# A helical minibinder against an acyl dehydratase

The target is an acyl dehydratase from the archaeon Haloarchaeobius. The site combines short helices, neighbouring loops and a little strand, with acidic side chains lying among prolines and aromatic rings.

Target sequence: MRYFEDLEAGESHDLGTVSLSADEIREFGEQYDPMPMHVDPEVTEPFGGLVASGYHTLAAVNRVVVDEFRSGVAGIAGMSIENHRWHAPVYPDEELTVTLELAERRPSAGRPGTGIVRECVTVTRDGDDGPEPVLTYDSVGLVRRRED

Starting binder, 75 residues: SEREEEVFEEQTELVRRLYNFLKATGQKHPELEKVLEELLEYAKKNDKKGFKKAAKKLKKVVEKNRKIIRKFLEY

The two are predicted to dock like this:
């Protein structure tokens, strides 16, 4: 278990990969973002096929971050998602690589026993000219300090 | 069929929206604009066979220029 004091600004982590199947994309779209581009493969075929909702990509990436990073951190609560951008569409079965940089950590002025941590998440896929950005965002949250 | 008519109508609407997006935002993409104009002419004539042929061209242009779809989806 990593507490606030165990985290360092500048840490960089390769958290692995994630992909979304066509069925997953359609199911999410039907429930949460029912635009033709996310739900109807026949309509979307001339436009390159189904495209994942950006919200779906964000949720799937967050699952990777939870499994591969946050589960080992004494987190209390999320505060915000900042500087969020979708850079490219996500197609079925594309392999997305998730990296995390801990950009900032500071003690919380308003809540003793905690610190504030900024996790800069970058999601890429292989492109013709090297890794291509798909999604970037900062996750800002509270982490417990070690009691001593 | 009823499904085929629905697909044609929905595809025509998406083509119109993408074309209008390019014009409204000043995005210059001559190859894409040419294919979209061709599709809209077939749609105006209710020429579904011509539309399907031109849609294959659209697919190839979109595959080479995937980032324009992201901008369109945000609009």
């Amino acid at each position: 278990m990593r507490y606030f004091e165990d985290l360092e600004a500048g840490e960089s982590h390769d958290l692995g990969t994630v992909s979304l199947s066509a069925d997953e994309i359609r199911e999410f779209g039907e429930q949460y973002d029912p635009m033709p581009m996310h739900v109807d493969p026949e309509v979307t075929e001339p436009f390159g096929g189904l495209v994942a909702s950006g919200y779906h990509t964000l949720a799937a990436v967050n699952r990777v971050v939870v499994d591969e990073f946050r589960s080992g951190v004494a987190g209390i609560a999320g505060m915000s998602i900042e500087n969020h951008r979708w850079h490219a569409p996500v197609y079925p079965d594309e392999e997305l690589t998730v990296t995390l940089e801990l950009a900032e950590r500071r003690p919380s002025a308003g809540r003793p026993g905690t610190g504030i941590v900024r996790e800069c998440v970058t999601v890429t896929r292989d492109g013709d000219d090297g890794p291509e950005p798909v999604l970037t965002y900062d996750s800002v949250g509270l982490v417990r300090r070690r009691e001593d | 069929s009823e499904r085929e008519e629905e697909v044609f109508e929905e595809q025509t609407e998406l083509v119109r929206r993408l074309y209008n997006f390019l014009k409204a935002t000043g995005q210059k993409h001559p190859e894409l604009e040419k294919v979209l104009e061709e599709l809209l002419e077939y749609a105006k004539k209710n020429d579904k066979k011509g539309f399907k042929k031109a849609a294959k061209k659209l697919k190839k242009v979109v595959e080479k220029n995937r980032k324009i779809i992201r901008k369109f989806l945000e609009y």

All structures and outcomes here come from computation, and none from experiment. Each step makes substitutions in the reference, the best design so far, and is compared with it.

## Helix 4 and the target's His87 to Tyr91 loop

Step 1 changes leucine 58 to lysine, arginine 66 to histidine and arginine 70 to histidine, and is predicted to impair binding severely. In the reference, Leu58 rests on the target's Pro46 and Phe47, Arg66 pairs with its Glu94, and Arg70 hydrogen-bonds to its His87 backbone. The variant has no reliable placement. A charge against nonpolar rings may be costly, but no substitution is isolated.

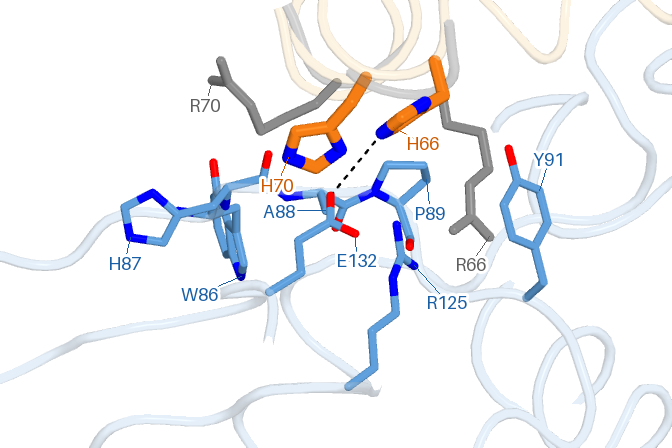
Arginines 66 and 70 to histidine near the target's His87, Tyr91 and Arg125, with old side chains gray, new ones orange and target residues blue. These views use one predicted model apiece and draw its polar contacts as dashes; the text goes by what most predictions agree on, which may be fewer bonds.

With valine 7 to alanine, arginine 66 to glutamine and arginine 70 to valine in step 2, predicted binding gets worse. Alanine offers less surface to the target's Glu42 and Val43, and glutamine cannot keep the salt bridge to its Glu94. Either might matter, but the model settles on no pose.

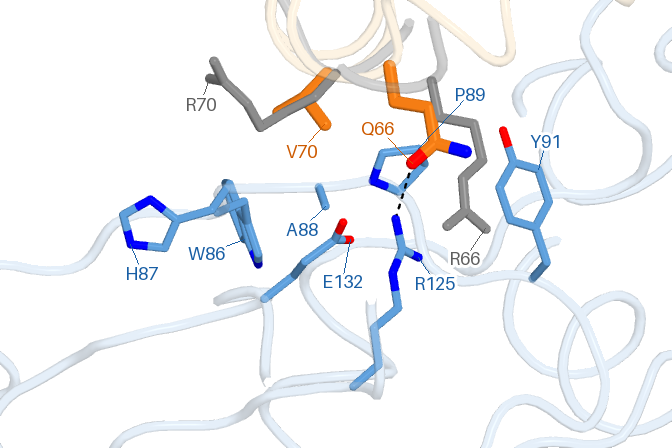
Arginine 66 to glutamine and arginine 70 to valine near the target's His87, Pro89 and Tyr91.

Step 3 takes valine 7 to glycine, valine 62 to tyrosine and arginine 70 to valine. The prediction is much reduced binding, again without a dependable pose. Glycine tends to loosen a helix, and tyrosine may be too large where Val62 meets the target's Phe47, though these effects cannot be separated.

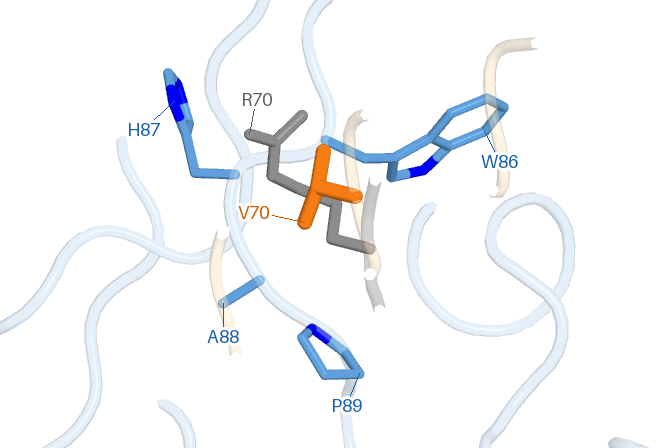
Arginine 70 to valine beside the target's Trp86 to Pro89.

## Helices 1 and 3 around the target's Pro46

Alanine 55 to tyrosine, step 4, is worth a look because it sharply impairs predicted binding. The small Ala55 lies against the target's Pro46. The variant cannot be placed with confidence, and a plausible inference is that a bulky, rigid ring does not fit here.

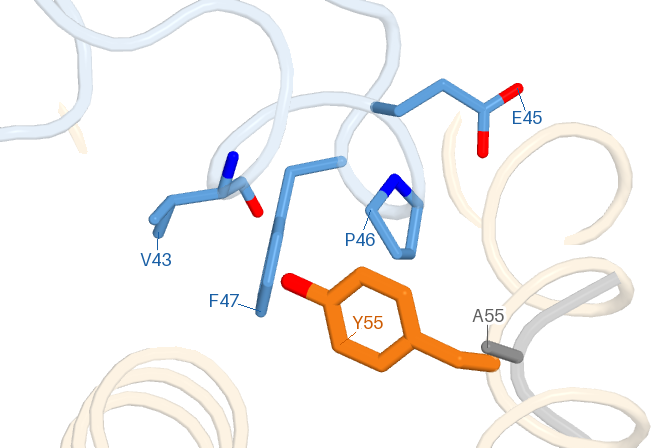
Alanine 55 to tyrosine, laid onto the earlier pose near the target's Glu45, Pro46 and Phe47.

When it comes to step 5, arginine 3 to tyrosine with lysine 59 to leucine, modelled binding gets far worse. The binder's Arg3 forms salt bridges with the target's Asp40 and Glu42, and its Lys59 with Glu45. Removing both positive charges from this acidic stretch may explain why no clear pose survives.

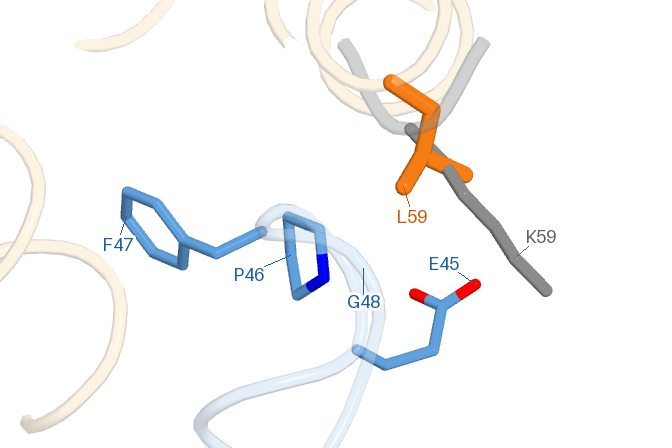
Lysine 59 to leucine beside the target's Glu45 and Pro46.

Step 6 combines arginine 3 to glycine, lysine 59 to leucine and arginine 66 to leucine. The predicted result is a large loss of binding. The same charge partners go, along with the partner of the target's Glu94, and the binder's position is unresolved. Lost charge pairing is again a likely cause.

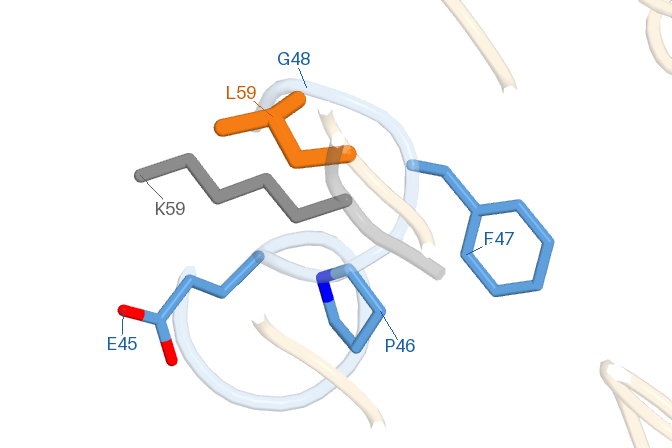
Lysine 59 to leucine near the target's Glu45 to Gly48.

Step 7, glutamine 11 to isoleucine, arginine 66 to tyrosine and isoleucine 69 to valine, is expected to impair binding. Gln11 hydrogen-bonds to the target's backbone at Glu42 and Val43, which an isoleucine side chain cannot do. Ile69 only grazes the target's Met37 and Phe47. With no trustworthy pose, the blame remains shared.

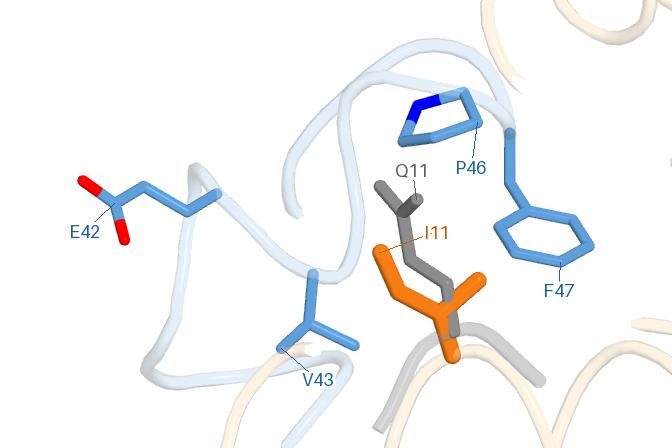
Glutamine 11 to isoleucine near the target's Glu42, Val43 and Pro46.

With glutamine 11 to alanine alone in step 8, predicted binding gets far worse and the placement becomes uncertain. Alanine can neither make those backbone hydrogen bonds nor reach as far toward the target's Val43 and Pro46. The glutamine appears to be an anchor, through its amide, its length or both.

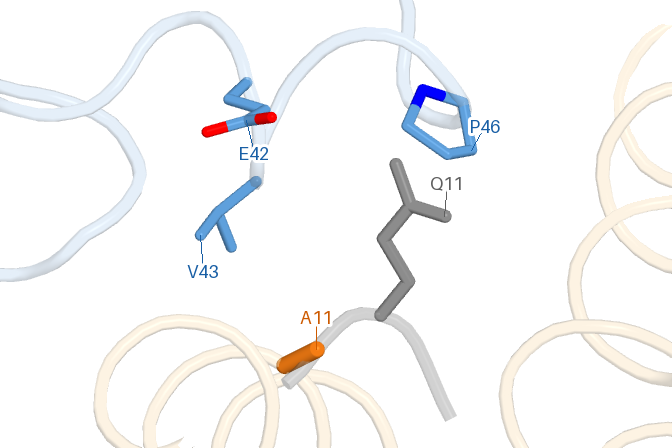
Glutamine 11 to alanine beside the target's Glu42, Val43 and Pro46.

Step 9 brings arginine 3 to isoleucine, leucine 58 to valine and lysine 67 to histidine. The prediction is greatly reduced binding, with no settled pose. Lys67 has no stable target contact in this reference, so suspicion falls on the lost Arg3 salt bridges and on valine's shorter reach toward the target's Pro46 and Phe47.

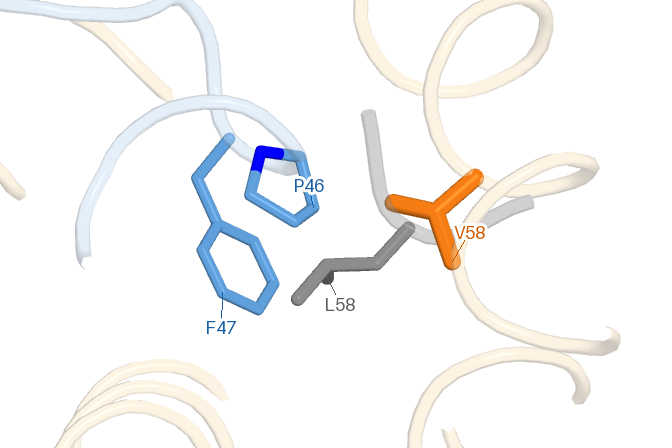
Leucine 58 to valine beside the target's Pro46 and Phe47.

Step 10, arginine 3 to tyrosine, leucine 14 to asparagine and leucine 58 to isoleucine, deserves a look because it severely impairs modelled binding. Leu14 and Leu58 both cover the target's Phe47, and polar asparagine is probably a poor partner for that ring. However, Arg3 is also gone, and there is no credible pose to inspect.

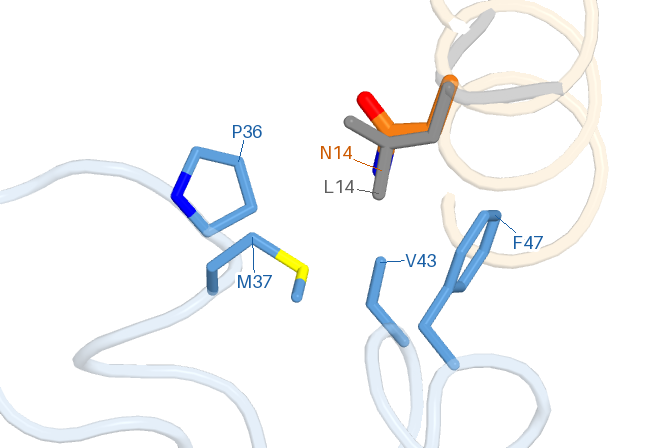
Leucine 14 to asparagine, laid onto the earlier pose near the target's Met37, Val43 and Phe47.

## Charges on the binder's helices

When it comes to arginine 70 to glutamate, step 11, predicted binding gets better. The arginine lay along the target's His87, Ala88 and Pro89. Glutamate gives up the His87 backbone bond but stays against Pro89, hydrogen-bonds to Tyr91 and forms a salt bridge with Arg125. These gains apparently outweigh a new proximity between the binder's Glu6 and the target's Asp40, and show that arginine itself is dispensable here. This design becomes the reference.

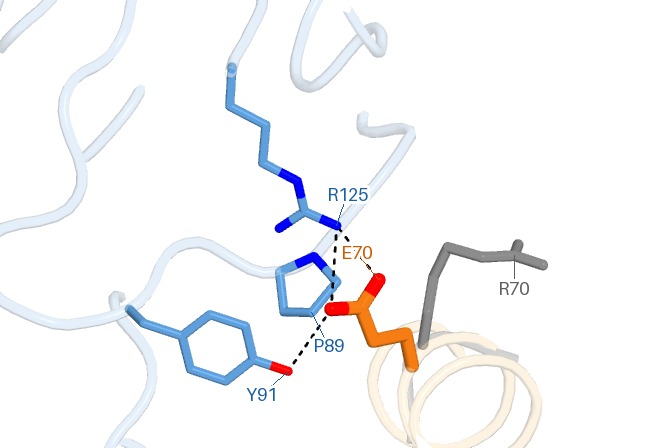
Arginine 70 to glutamate near the target's Pro89, Tyr91 and Arg125, with the old binder laid onto the new pose.

Step 12 tests arginine 3 to leucine. The prediction is reduced binding. The salt bridges to the target's Asp40 and Glu42 vanish, and leucine finds no lasting contact. The binder's Glu10 also replaces Glu6 as the like charge near Asp40. This isolated substitution supports a positive charge at position 3, consistent with the earlier combinations.

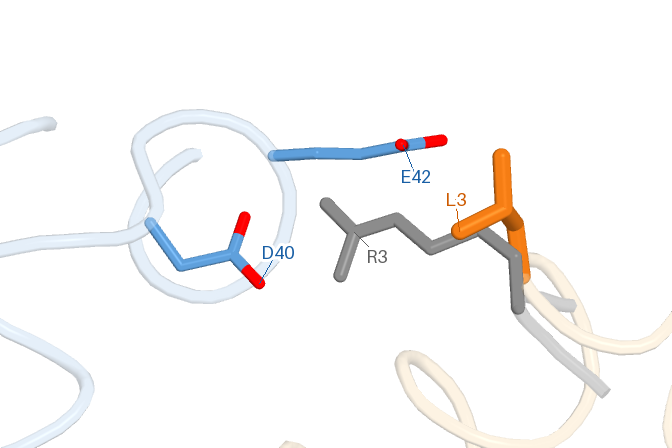
Arginine 3 to leucine near the target's Asp40 and Glu42.

Alanine 55 to glutamate, step 13, is worth a look because it hardly moves predicted binding. Glutamate still touches the target's Pro46, while the binder's Gln11 and Leu58 lose contact with that proline. The position seems to accept a flexible side chain more readily than tyrosine's ring, although tyrosine was tested on an earlier reference. Alanine stays.

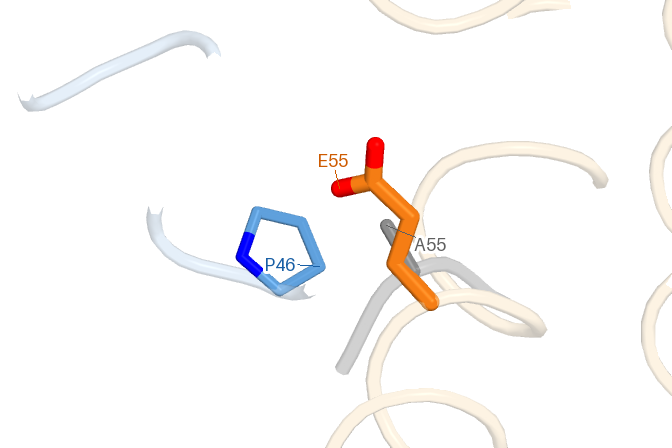
Alanine 55 to glutamate beside the target's Pro46.

## Around the target's Phe47

With leucine 14 to methionine and valine 62 to serine in step 14, modelled binding gets better. Methionine keeps leucine's contacts with the target's Met37 and Phe47. Serine trades valine's contact with Phe47 for a hydrogen bond to the target's Pro46 backbone, while the binder's Ala55 loses touch with Pro46. The new bond may help, as may methionine's flexibility, but neither is tested alone. Both are carried forward.

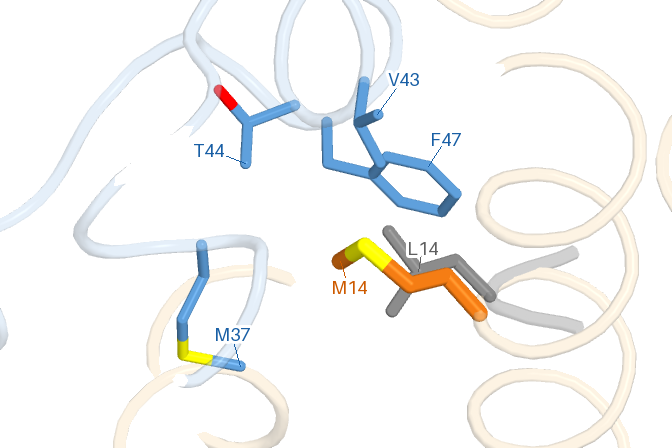
Leucine 14 to methionine among the target's Met37, Val43, Thr44 and Phe47.

Step 15 changes glutamine 11 to asparagine, methionine 14 to phenylalanine and arginine 66 to tryptophan. The prediction is much reduced binding and no reliable placement. Asparagine may be too short to reach the target's backbone, and phenylalanine may crowd its Met37 and Phe47. Tryptophan adds bulk where Arg66 only brushes the target's Tyr91. Any of these could be responsible.

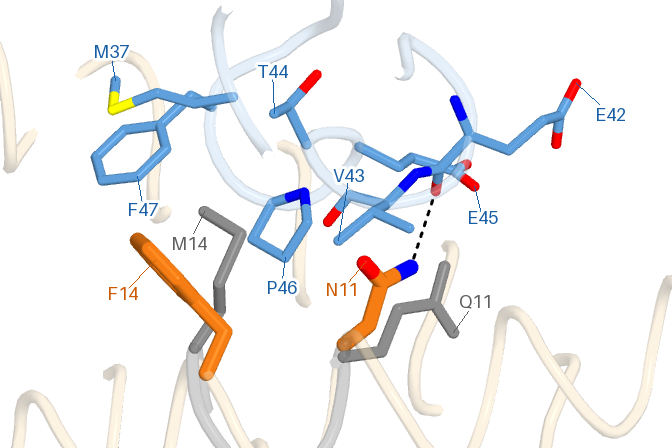
Glutamine 11 to asparagine and methionine 14 to phenylalanine near the target's Met37, Glu42, Val43 and Phe47.

## The end of helix 4 and the target's Pro89 and Arg125

Step 16, valine 15 to alanine, glutamine 27 to isoleucine and glutamate 74 to isoleucine, merits a look because it improves predicted binding. Ala15 sits against the target's Phe47, which valine only skimmed, and position 27 stays out of contact. Ile74 loses glutamate's hydrogen bond to the target's Ala88 backbone but extends its contact from His87 and Ala88 to Pro89. The binder's Lys67 now pairs with the target's Glu132, though close to its Arg125. Closer nonpolar fit may explain the gain, which belongs to the set. All three enter the reference.

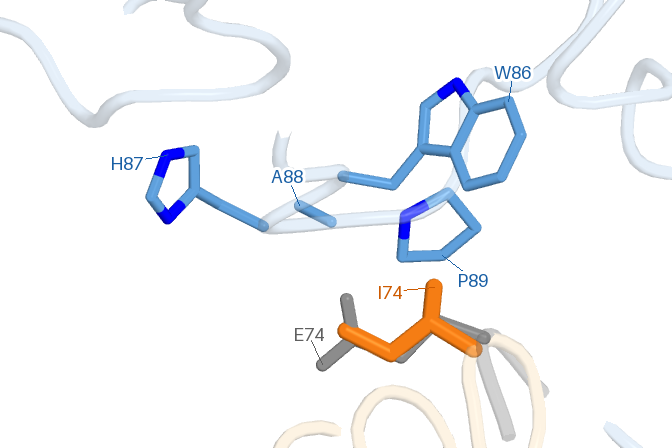
Glutamate 74 to isoleucine beside the target's His87, Ala88 and Pro89.

When it comes to step 17, leucine 18 to methionine, leucine 58 to methionine and lysine 67 to arginine, expected binding stays about where it was. The methionines preserve the leucines' contacts around the target's Phe47, which the binder's Gln11 and Leu39 now also touch. Arginine, like lysine, pairs with the target's Glu132 near Arg125. Similar chemistry seems to do similar work, and the reference stands.

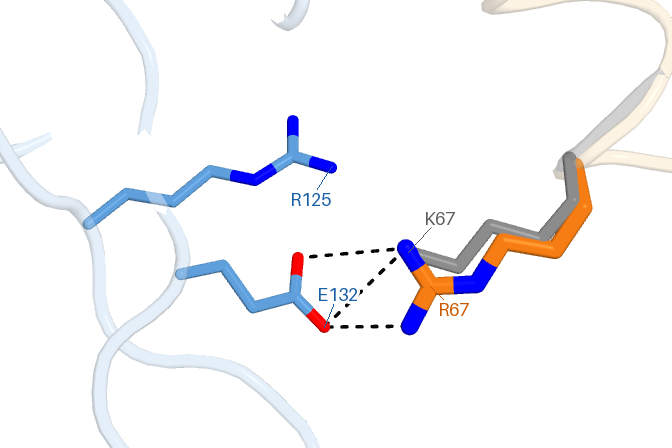
Lysine 67 to arginine near the target's Arg125 and Glu132.

Step 18 tests leucine 73 to glutamine. The prediction is little change in binding. Leucine touches the target's Pro89, whereas glutamine also reaches Met37, Val51 and Tyr91 and hydrogen-bonds to Tyr91 and the Phe47 backbone. The contacts do not explain the lack of gain, though burying an amide costs it bonds to water. Leucine is retained.

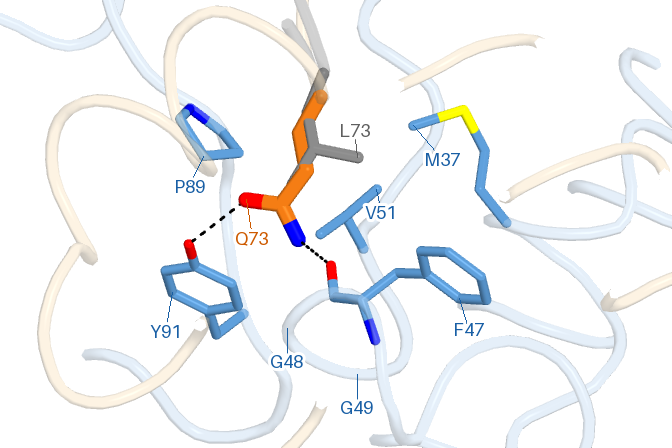
Leucine 73 to glutamine among the target's Met37, Phe47, Val51, Pro89 and Tyr91.

## The whole interface

The best design is that of step 16, with a confidently modelled interface and far better predicted binding than the start. It carries Met14, Ala15, Ile27, Ser62, Glu70 and Ile74.

Final binder: SEREEEVFEEQTEMARRLYNFLKATGIKHPELEKVLEELLEYAKKNDKKGFKKAAKKLKKVSEKNRKIIEKFLIY

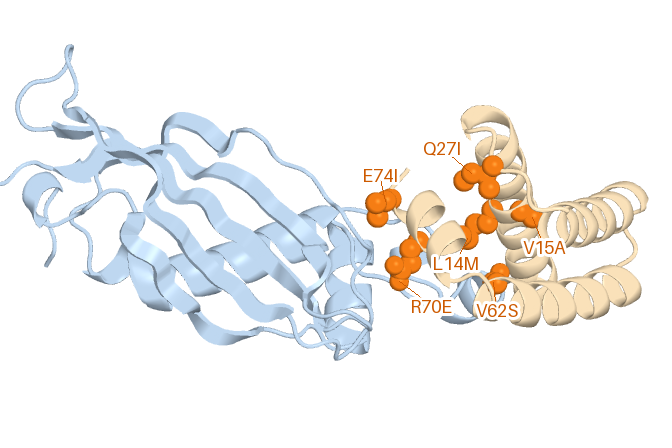
The final complex, with the target pale blue, the binder pale orange and side chains that differ from the start as orange spheres.

The predictions favor a binder that surrounds the target's Pro46 and Phe47 with nonpolar, nonaromatic side chains: methionine at 14, alanine at 15, and leucine or methionine at 18 and 58. Beside these, glutamine at 11 and serine at 62 bond to the target's backbone. They also favor matched charges, with arginine at 3 facing the target's Asp40 and Glu42, lysine at 59 facing Glu45, and glutamate at 70 facing Arg125 and Tyr91. Isoleucine at 74 covers the target's His87 to Pro89.

The evidence is firmest for binder positions 3, 11, 55 and 70, where single substitutions shift the prediction. It argues against removing the charge at 3, trimming glutamine 11 or placing a large ring at 55. Less certainly, since they appear only in combinations, the predictions disfavor aromatics at 14 and 62, asparagine at 14, and charged or beta-branched side chains at 58.